Engineer: The target is HypA, a hydrogenase maturation factor from an unclassified Bacteroidota organism, and the binder is a 76-residue minibinder.

The target sequence, possibly a single domain: MHELSIVTNILDTIEENAISHNATIVHEIELEVGELAGVEFDALEFAMEHAPKSELLKNVKFNILKVKPIAKCQICQFEFETSEYASDCPKCKSFKTEIIKGNELKIKSFKMD

The starting binder: SDALLEEALRRASRARSRRELLRAYYEYQAALAYREIERRGARSARAQRAVYREIMDAVDEEGFERFLELVREYAQ

Where do they meet?

Analyst: The binder's second and third helices lie against a mostly helical site that includes the target's nonpolar Leu4, Phe46 and Pro52 and acidic Asp12, Glu15, Asp42 and Glu49. Every structure and change in binding here is computed, with nothing measured in a lab.

Engineer: Each mutation is made in the incumbent, the best binder so far. With tyrosine 34 to leucine, does it become less sticky?

Analyst: No, it is predicted to become stickier, and this mutant is the new incumbent. Tyr34, in the second helix, hydrogen-bonds to the backbone of target His50 and rests against target Pro52. Leucine makes no lasting contact, so the contacts don't explain the gain.

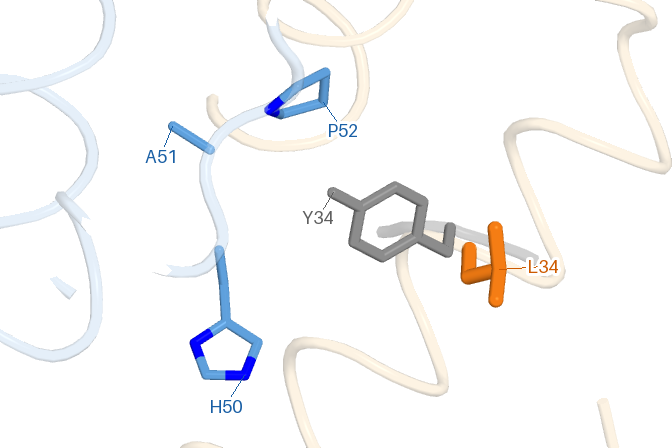
Binder tyrosine 34 (gray) to leucine (orange), with target His50, Ala51 and Pro52 in blue. Dashes in these pictures mark polar contacts in a single prediction; the description keeps to bonds found in a majority of the models.

Engineer: Would tyrosine 52 to tryptophan, with alanine 58 to glutamine, hurt binding?

Analyst: No, the pair is predicted to help, and both third-helix mutations carry forward. Tyr52 touches target Leu4 and Pro52, while the larger tryptophan also reaches Thr8, Ala47, His50 and Ala51, plausibly filling that hollow better. Binder Met56 loses its hold on target Met1. Position 58 stays off the target, though this mutant alone can't divide the credit.

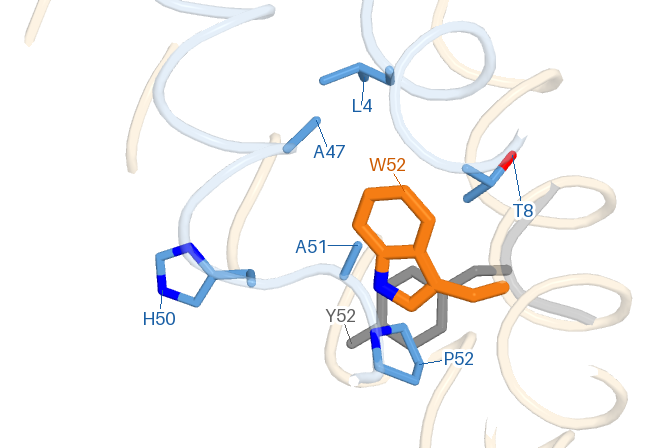
Tyrosine 52 to tryptophan, among target Leu4, Thr8, Ala47, His50, Ala51 and Pro52.

Engineer: Give a verdict on alanine 45 to tyrosine plus arginine 53 to histidine: tighter, looser or the same?

Analyst: Far looser, by prediction, so the incumbent stays. In the third helix, Ala45 sits against target Lys53 and Ser54, and Arg53 hydrogen-bonds to target Thr8 and Asn9. The mutant can't be placed reliably, so its contacts are unknown. Tyrosine may crowd a snug spot, or histidine may fall short of arginine's partners.

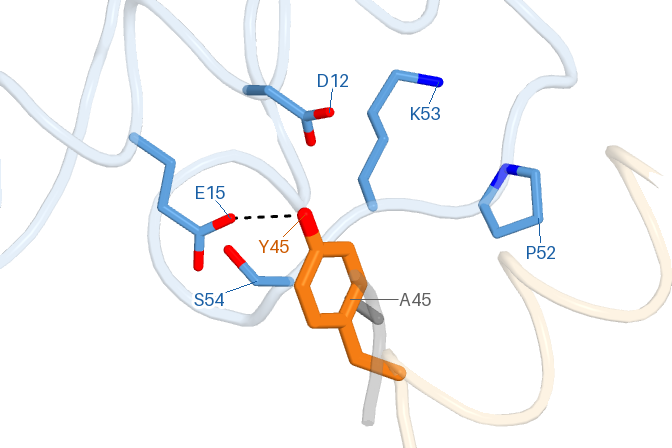
Alanine 45 to tyrosine, with target Pro52, Lys53 and Ser54.

Engineer: Up, down or flat: how does arginine 23 to asparagine with aspartate 57 to threonine affect binding?

Analyst: Down in the prediction, and neither is kept. Arg23, in the second helix, lies on target Phe46 and forms a salt bridge with target Glu49, whereas the short, neutral asparagine only grazes Phe46. In the third helix, position 57 trades a hydrogen bond to target Ser5 for a backbone one with target Met1. The lost salt bridge is a plausible cause, but it isn't isolated.

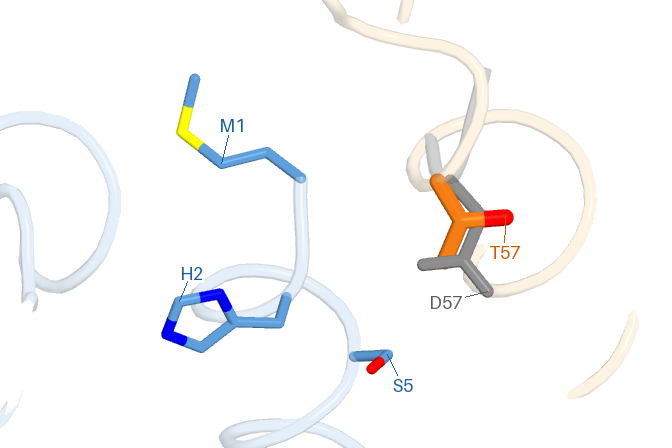
Aspartate 57 to threonine, with target Met1, His2 and Ser5.

Engineer: With glutamate 27 to leucine and arginine 49 to lysine, is the binder less sticky?

Analyst: Yes, it is predicted to be much less sticky, and the incumbent holds. Glu27, in the second helix, leans on target Phe46. Arg49, in the third, touches the target's Thr8, Leu11 and Pro52, forms salt bridges with Asp12 and Glu15, and hydrogen-bonds to the Pro52 backbone. The mutant has no trustworthy placement. Lysine keeps the charge but perhaps can't serve all those partners as arginine's branched tip does, although Leu27 may share the blame.

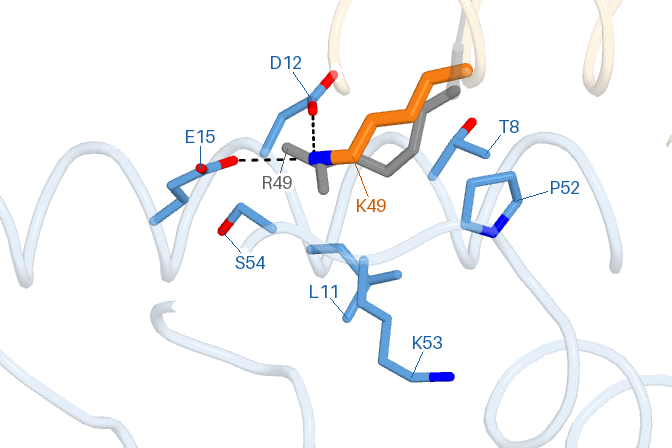
Arginine 49 to lysine, with target Thr8, Leu11, Asp12, Glu15 and Pro52.

Engineer: Would alanine 31 to lysine, together with leucine 34 to tyrosine, hurt?

Analyst: No, predicted binding improves, and both enter the incumbent. The restored Tyr34 regains target Pro52 and the hydrogen bond to the target's His50 backbone. Position 31, on the same helix, has no stable contact before or after. Leucine beat tyrosine earlier, so tyrosine isn't simply superior. The gain could reflect the binder now having Trp52, or lysine's charge suiting an acidic target.

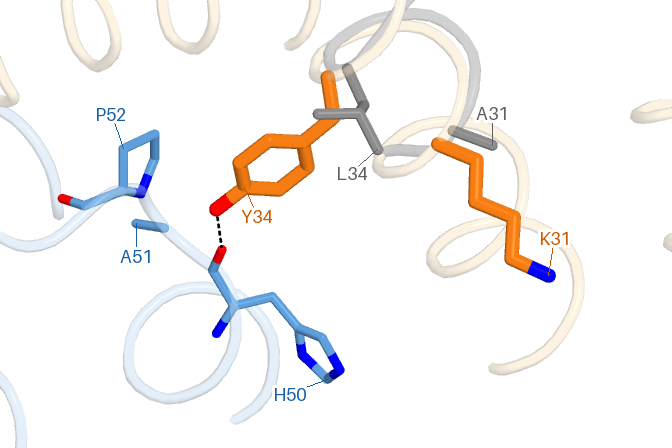
Leucine 34 to tyrosine and alanine 31 to lysine, with target His50, Ala51 and Pro52.

Engineer: Tighter, looser or the same for tyrosine 34 to isoleucine plus arginine 53 to asparagine?

Analyst: Much looser, as modelled, so both are dropped. Ile34 gives up target His50 and Pro52. Asn53 still touches the target's Ser5 and hydrogen-bonds to Thr8, but loses the hydrogen bond to Asn9 and the salt bridge Arg53 now makes with Asp12. Binder Arg46 pairs with that aspartate instead, apparently without making up the loss. Length and charge may matter at 53, though the two mutations can't be separated.

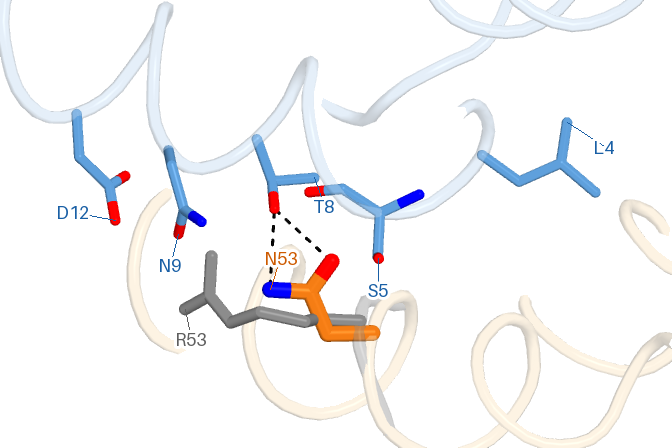
Arginine 53 to asparagine, with target Ser5, Thr8, Asn9 and Asp12.

Engineer: Does tryptophan 52 to tyrosine, alone, send binding up, down or leave it flat?

Analyst: Computed binding goes down, and Trp52 stays. Tryptophan hydrogen-bonds to the target's Leu4 backbone and spans Thr8, Ala47, His50, Ala51 and Pro52. Tyrosine retains only Ala51 and Pro52. This isolates tryptophan's advantage over tyrosine, probably a better fit to this largely nonpolar hollow.

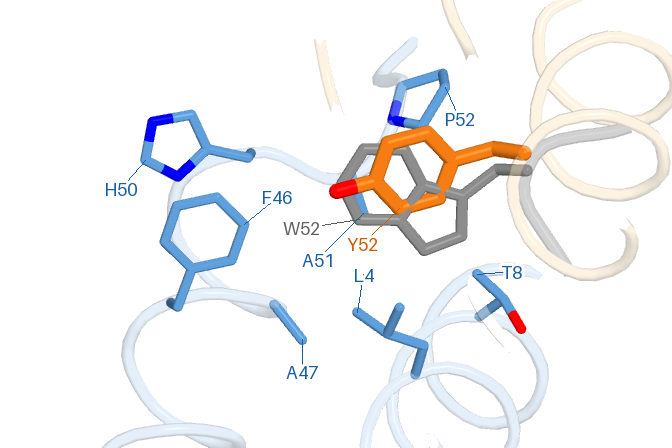
Tryptophan 52 to tyrosine, among target Leu4, Thr8, Ala47, His50, Ala51 and Pro52.

Engineer: Does tyrosine 34 to lysine with glutamate 38 to arginine make the binder less sticky?

Analyst: Yes, far less sticky by prediction, and the incumbent is unchanged. Lys34 loses target His50 and Pro52, while position 38, also in the second helix, has no regular partner either way. Leucine lost the same contacts and did well, so they don't explain this. Positive charge accumulating near binder Lys31 is one possibility.

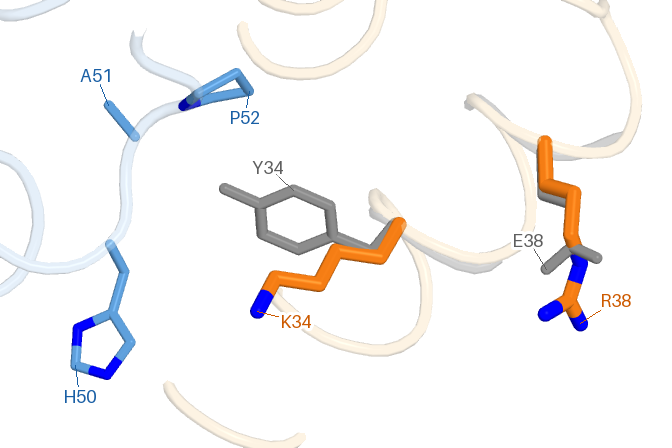
Tyrosine 34 to lysine and glutamate 38 to arginine, with target His50, Ala51 and Pro52.

Engineer: Would tyrosine 34 to methionine and isoleucine 37 to tryptophan hurt how it sticks?

Analyst: No, no real effect is predicted, so the incumbent remains. Met34 lets go of target His50 and Pro52. One helical turn along, Trp37 settles against that proline, which Ile37 only brushes. The gain and loss may cancel, or neither may matter much.

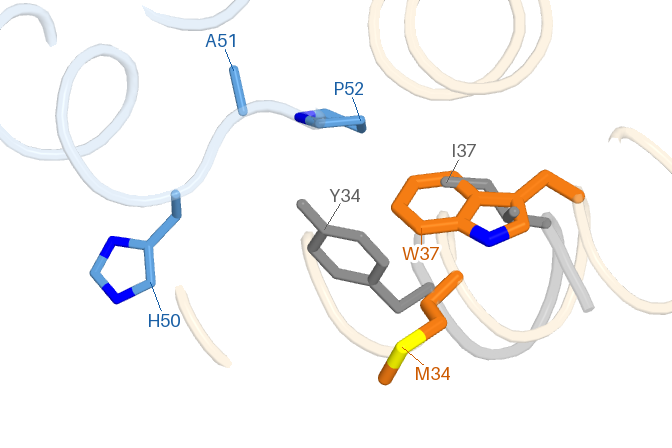
Tyrosine 34 to methionine and isoleucine 37 to tryptophan, with target His50, Ala51 and Pro52.

Engineer: What is the verdict on arginine 19 to threonine plus arginine 49 to isoleucine?

Analyst: Far looser in the prediction, and neither carries forward. Arg19, in the second helix, forms a salt bridge with target Asp42, as Arg49 does with target Asp12 and Glu15. No dependable arrangement emerges for the mutant, but neither replacement can form a salt bridge, which could account for the drop.

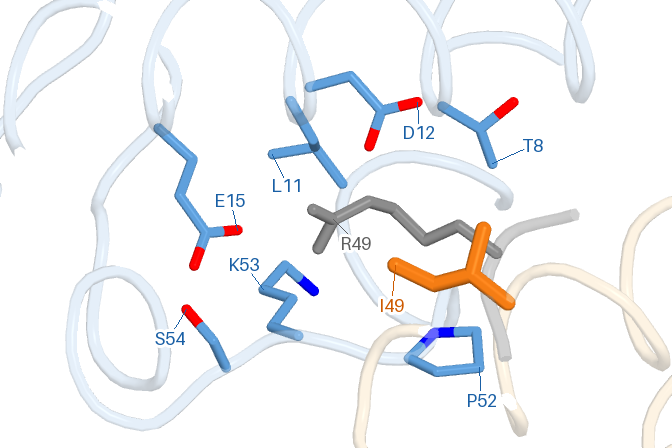
Arginine 49 to isoleucine, with target Thr8, Leu11, Asp12, Glu15 and Pro52.

Engineer: Up, down or flat for tyrosine 34 to tryptophan with arginine 49 to leucine?

Analyst: Predicted binding is sharply down, so the incumbent stands. Binder Tyr34 and Arg49 both meet target Pro52, and the mutant's position is too uncertain to say what survives. Leucine can't supply arginine's charge or side-chain hydrogen bonds, a likely cost, though the bulkier Trp34 could contribute.

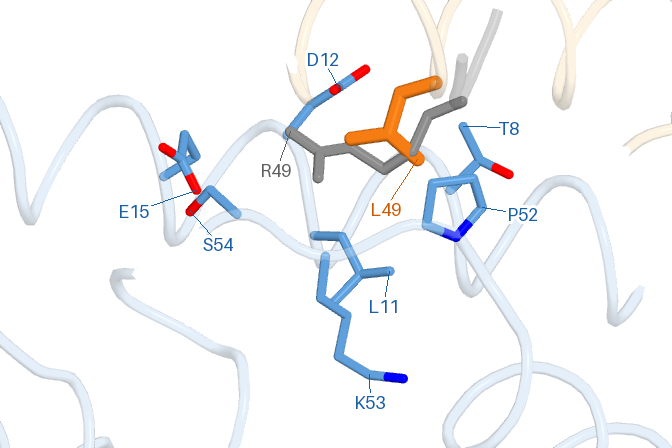
Arginine 49 to leucine, with target Thr8, Leu11, Asp12, Glu15 and Pro52.

Engineer: With tyrosine 26 to glutamate and glutamate 27 to valine, does the binder get less sticky?

Analyst: Yes, less sticky as computed, and both are set aside. Tyr26, in the second helix, covers the target's Leu4, Ala43 and Phe46, while glutamate keeps only Phe46. Position 27 goes from resting on target Phe46 to skimming it and His50. Binder Arg23 also loses its salt bridge to target Glu49. This nonpolar patch probably suits a ring better than a carboxylate, but either mutation could be responsible.

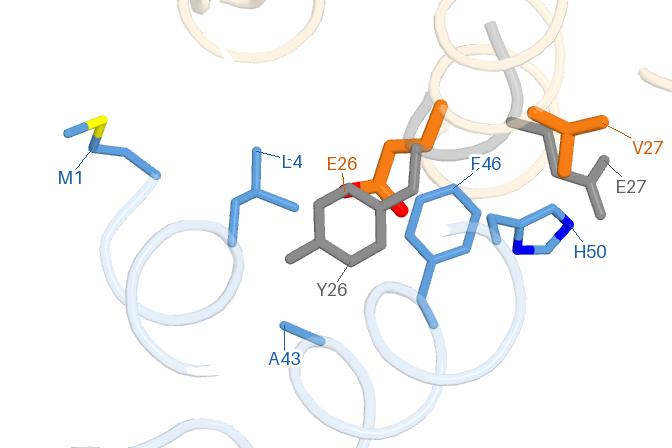
Tyrosine 26 to glutamate and glutamate 27 to valine, with target Leu4, Ala43, Phe46 and His50.

Engineer: Would tryptophan 52 to phenylalanine hurt?

Analyst: No, expected binding is about the same, and Trp52 is retained. Phenylalanine contacts the target's Leu4, His50, Ala51 and Pro52, but misses Thr8, Ala47 and the backbone hydrogen bond. Tryptophan's full size and hydrogen bond therefore seem dispensable. Tyrosine's trouble may instead be its hydroxyl, poorly accommodated in this hollow.

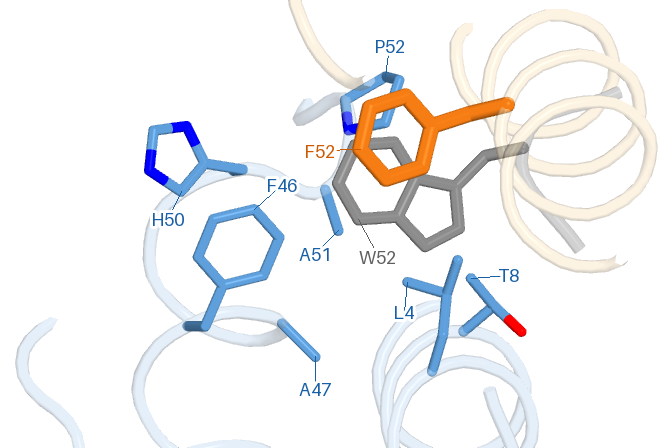
Tryptophan 52 to phenylalanine, among target Leu4, Thr8, Ala47, His50, Ala51 and Pro52.

Engineer: Arginine 19 to lysine: tighter, looser or the same?

Analyst: About the same, by prediction, so Arg19 stays. Its salt bridge with target Asp42 gives way to a glancing contact from lysine. That bridge seems to contribute little, which points toward position 49 in the earlier threonine and isoleucine mutant, although threonine also removes a charge that lysine preserves.

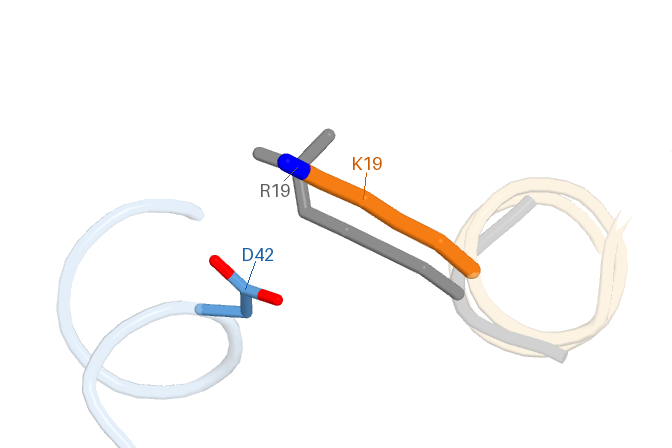
Arginine 19 to lysine, with target Asp42.

Engineer: Is binding up, down or flat with tyrosine 26 to methionine plus arginine 49 to leucine?

Analyst: Far down, as modelled, and neither is adopted. Met26 keeps the target's Ala43 and Phe46 and exchanges Leu4 for Met1. Leu49 touches only target Thr8, losing Leu11, Pro52 and the salt bridges to Asp12 and Glu15. That lost network is the likelier cause, though position 49 isn't changed alone.

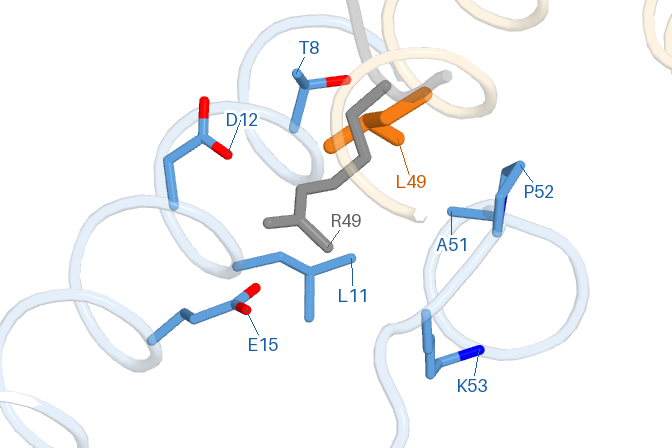
Arginine 49 to leucine, with target Thr8, Leu11, Asp12, Glu15 and Pro52.

Engineer: Which design is best overall?

Analyst: The one carrying alanine 31 to lysine, tyrosine 52 to tryptophan and alanine 58 to glutamine, with Tyr34 restored. It is predicted to bind far better than the start, and its interface is modelled with confidence.

Its sequence: SDALLEEALRRASRARSRRELLRAYYEYQAKLAYREIERRGARSARAQRAVWREIMDQVDEEGFERFLELVREYAQ

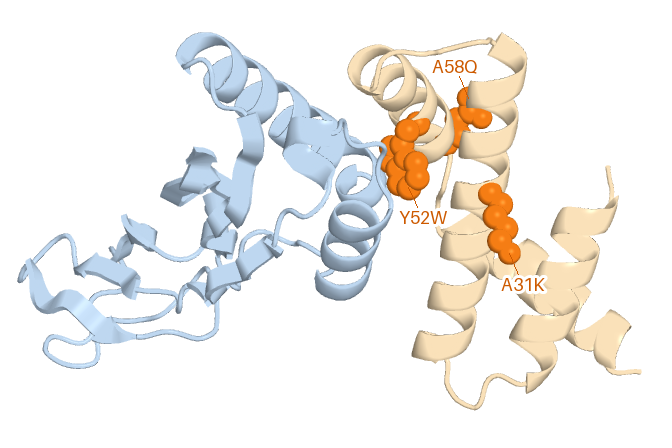
The final complex, with the target pale blue, the binder pale orange and side chains that differ from the start as orange spheres.

Engineer: So what does this target want from a binder?

Analyst: The predictions favor tryptophan or phenylalanine at binder position 52, in the hollow beside target Leu4, His50 and Pro52. That is the cleanest lesson, because single mutations support it. They also favor arginine at 49, facing target Asp12 and Glu15, and at 53, facing target Thr8, Asn9 and Asp12. Every mutant replacing either fares far worse, though each carries a second mutation.

More tentatively, they favor a large, mostly nonpolar side chain at binder position 26 against target Phe46, arginine at 23 reaching target Glu49, and a small residue at 45. Position 19 accepts lysine or arginine, and 34 takes tyrosine, leucine or methionine depending on its neighbors. The things to avoid are tyrosine at 52, shorter or uncharged residues at 49 and 53, and possibly an acid at 26 or added positive charge at 34 and 38 together.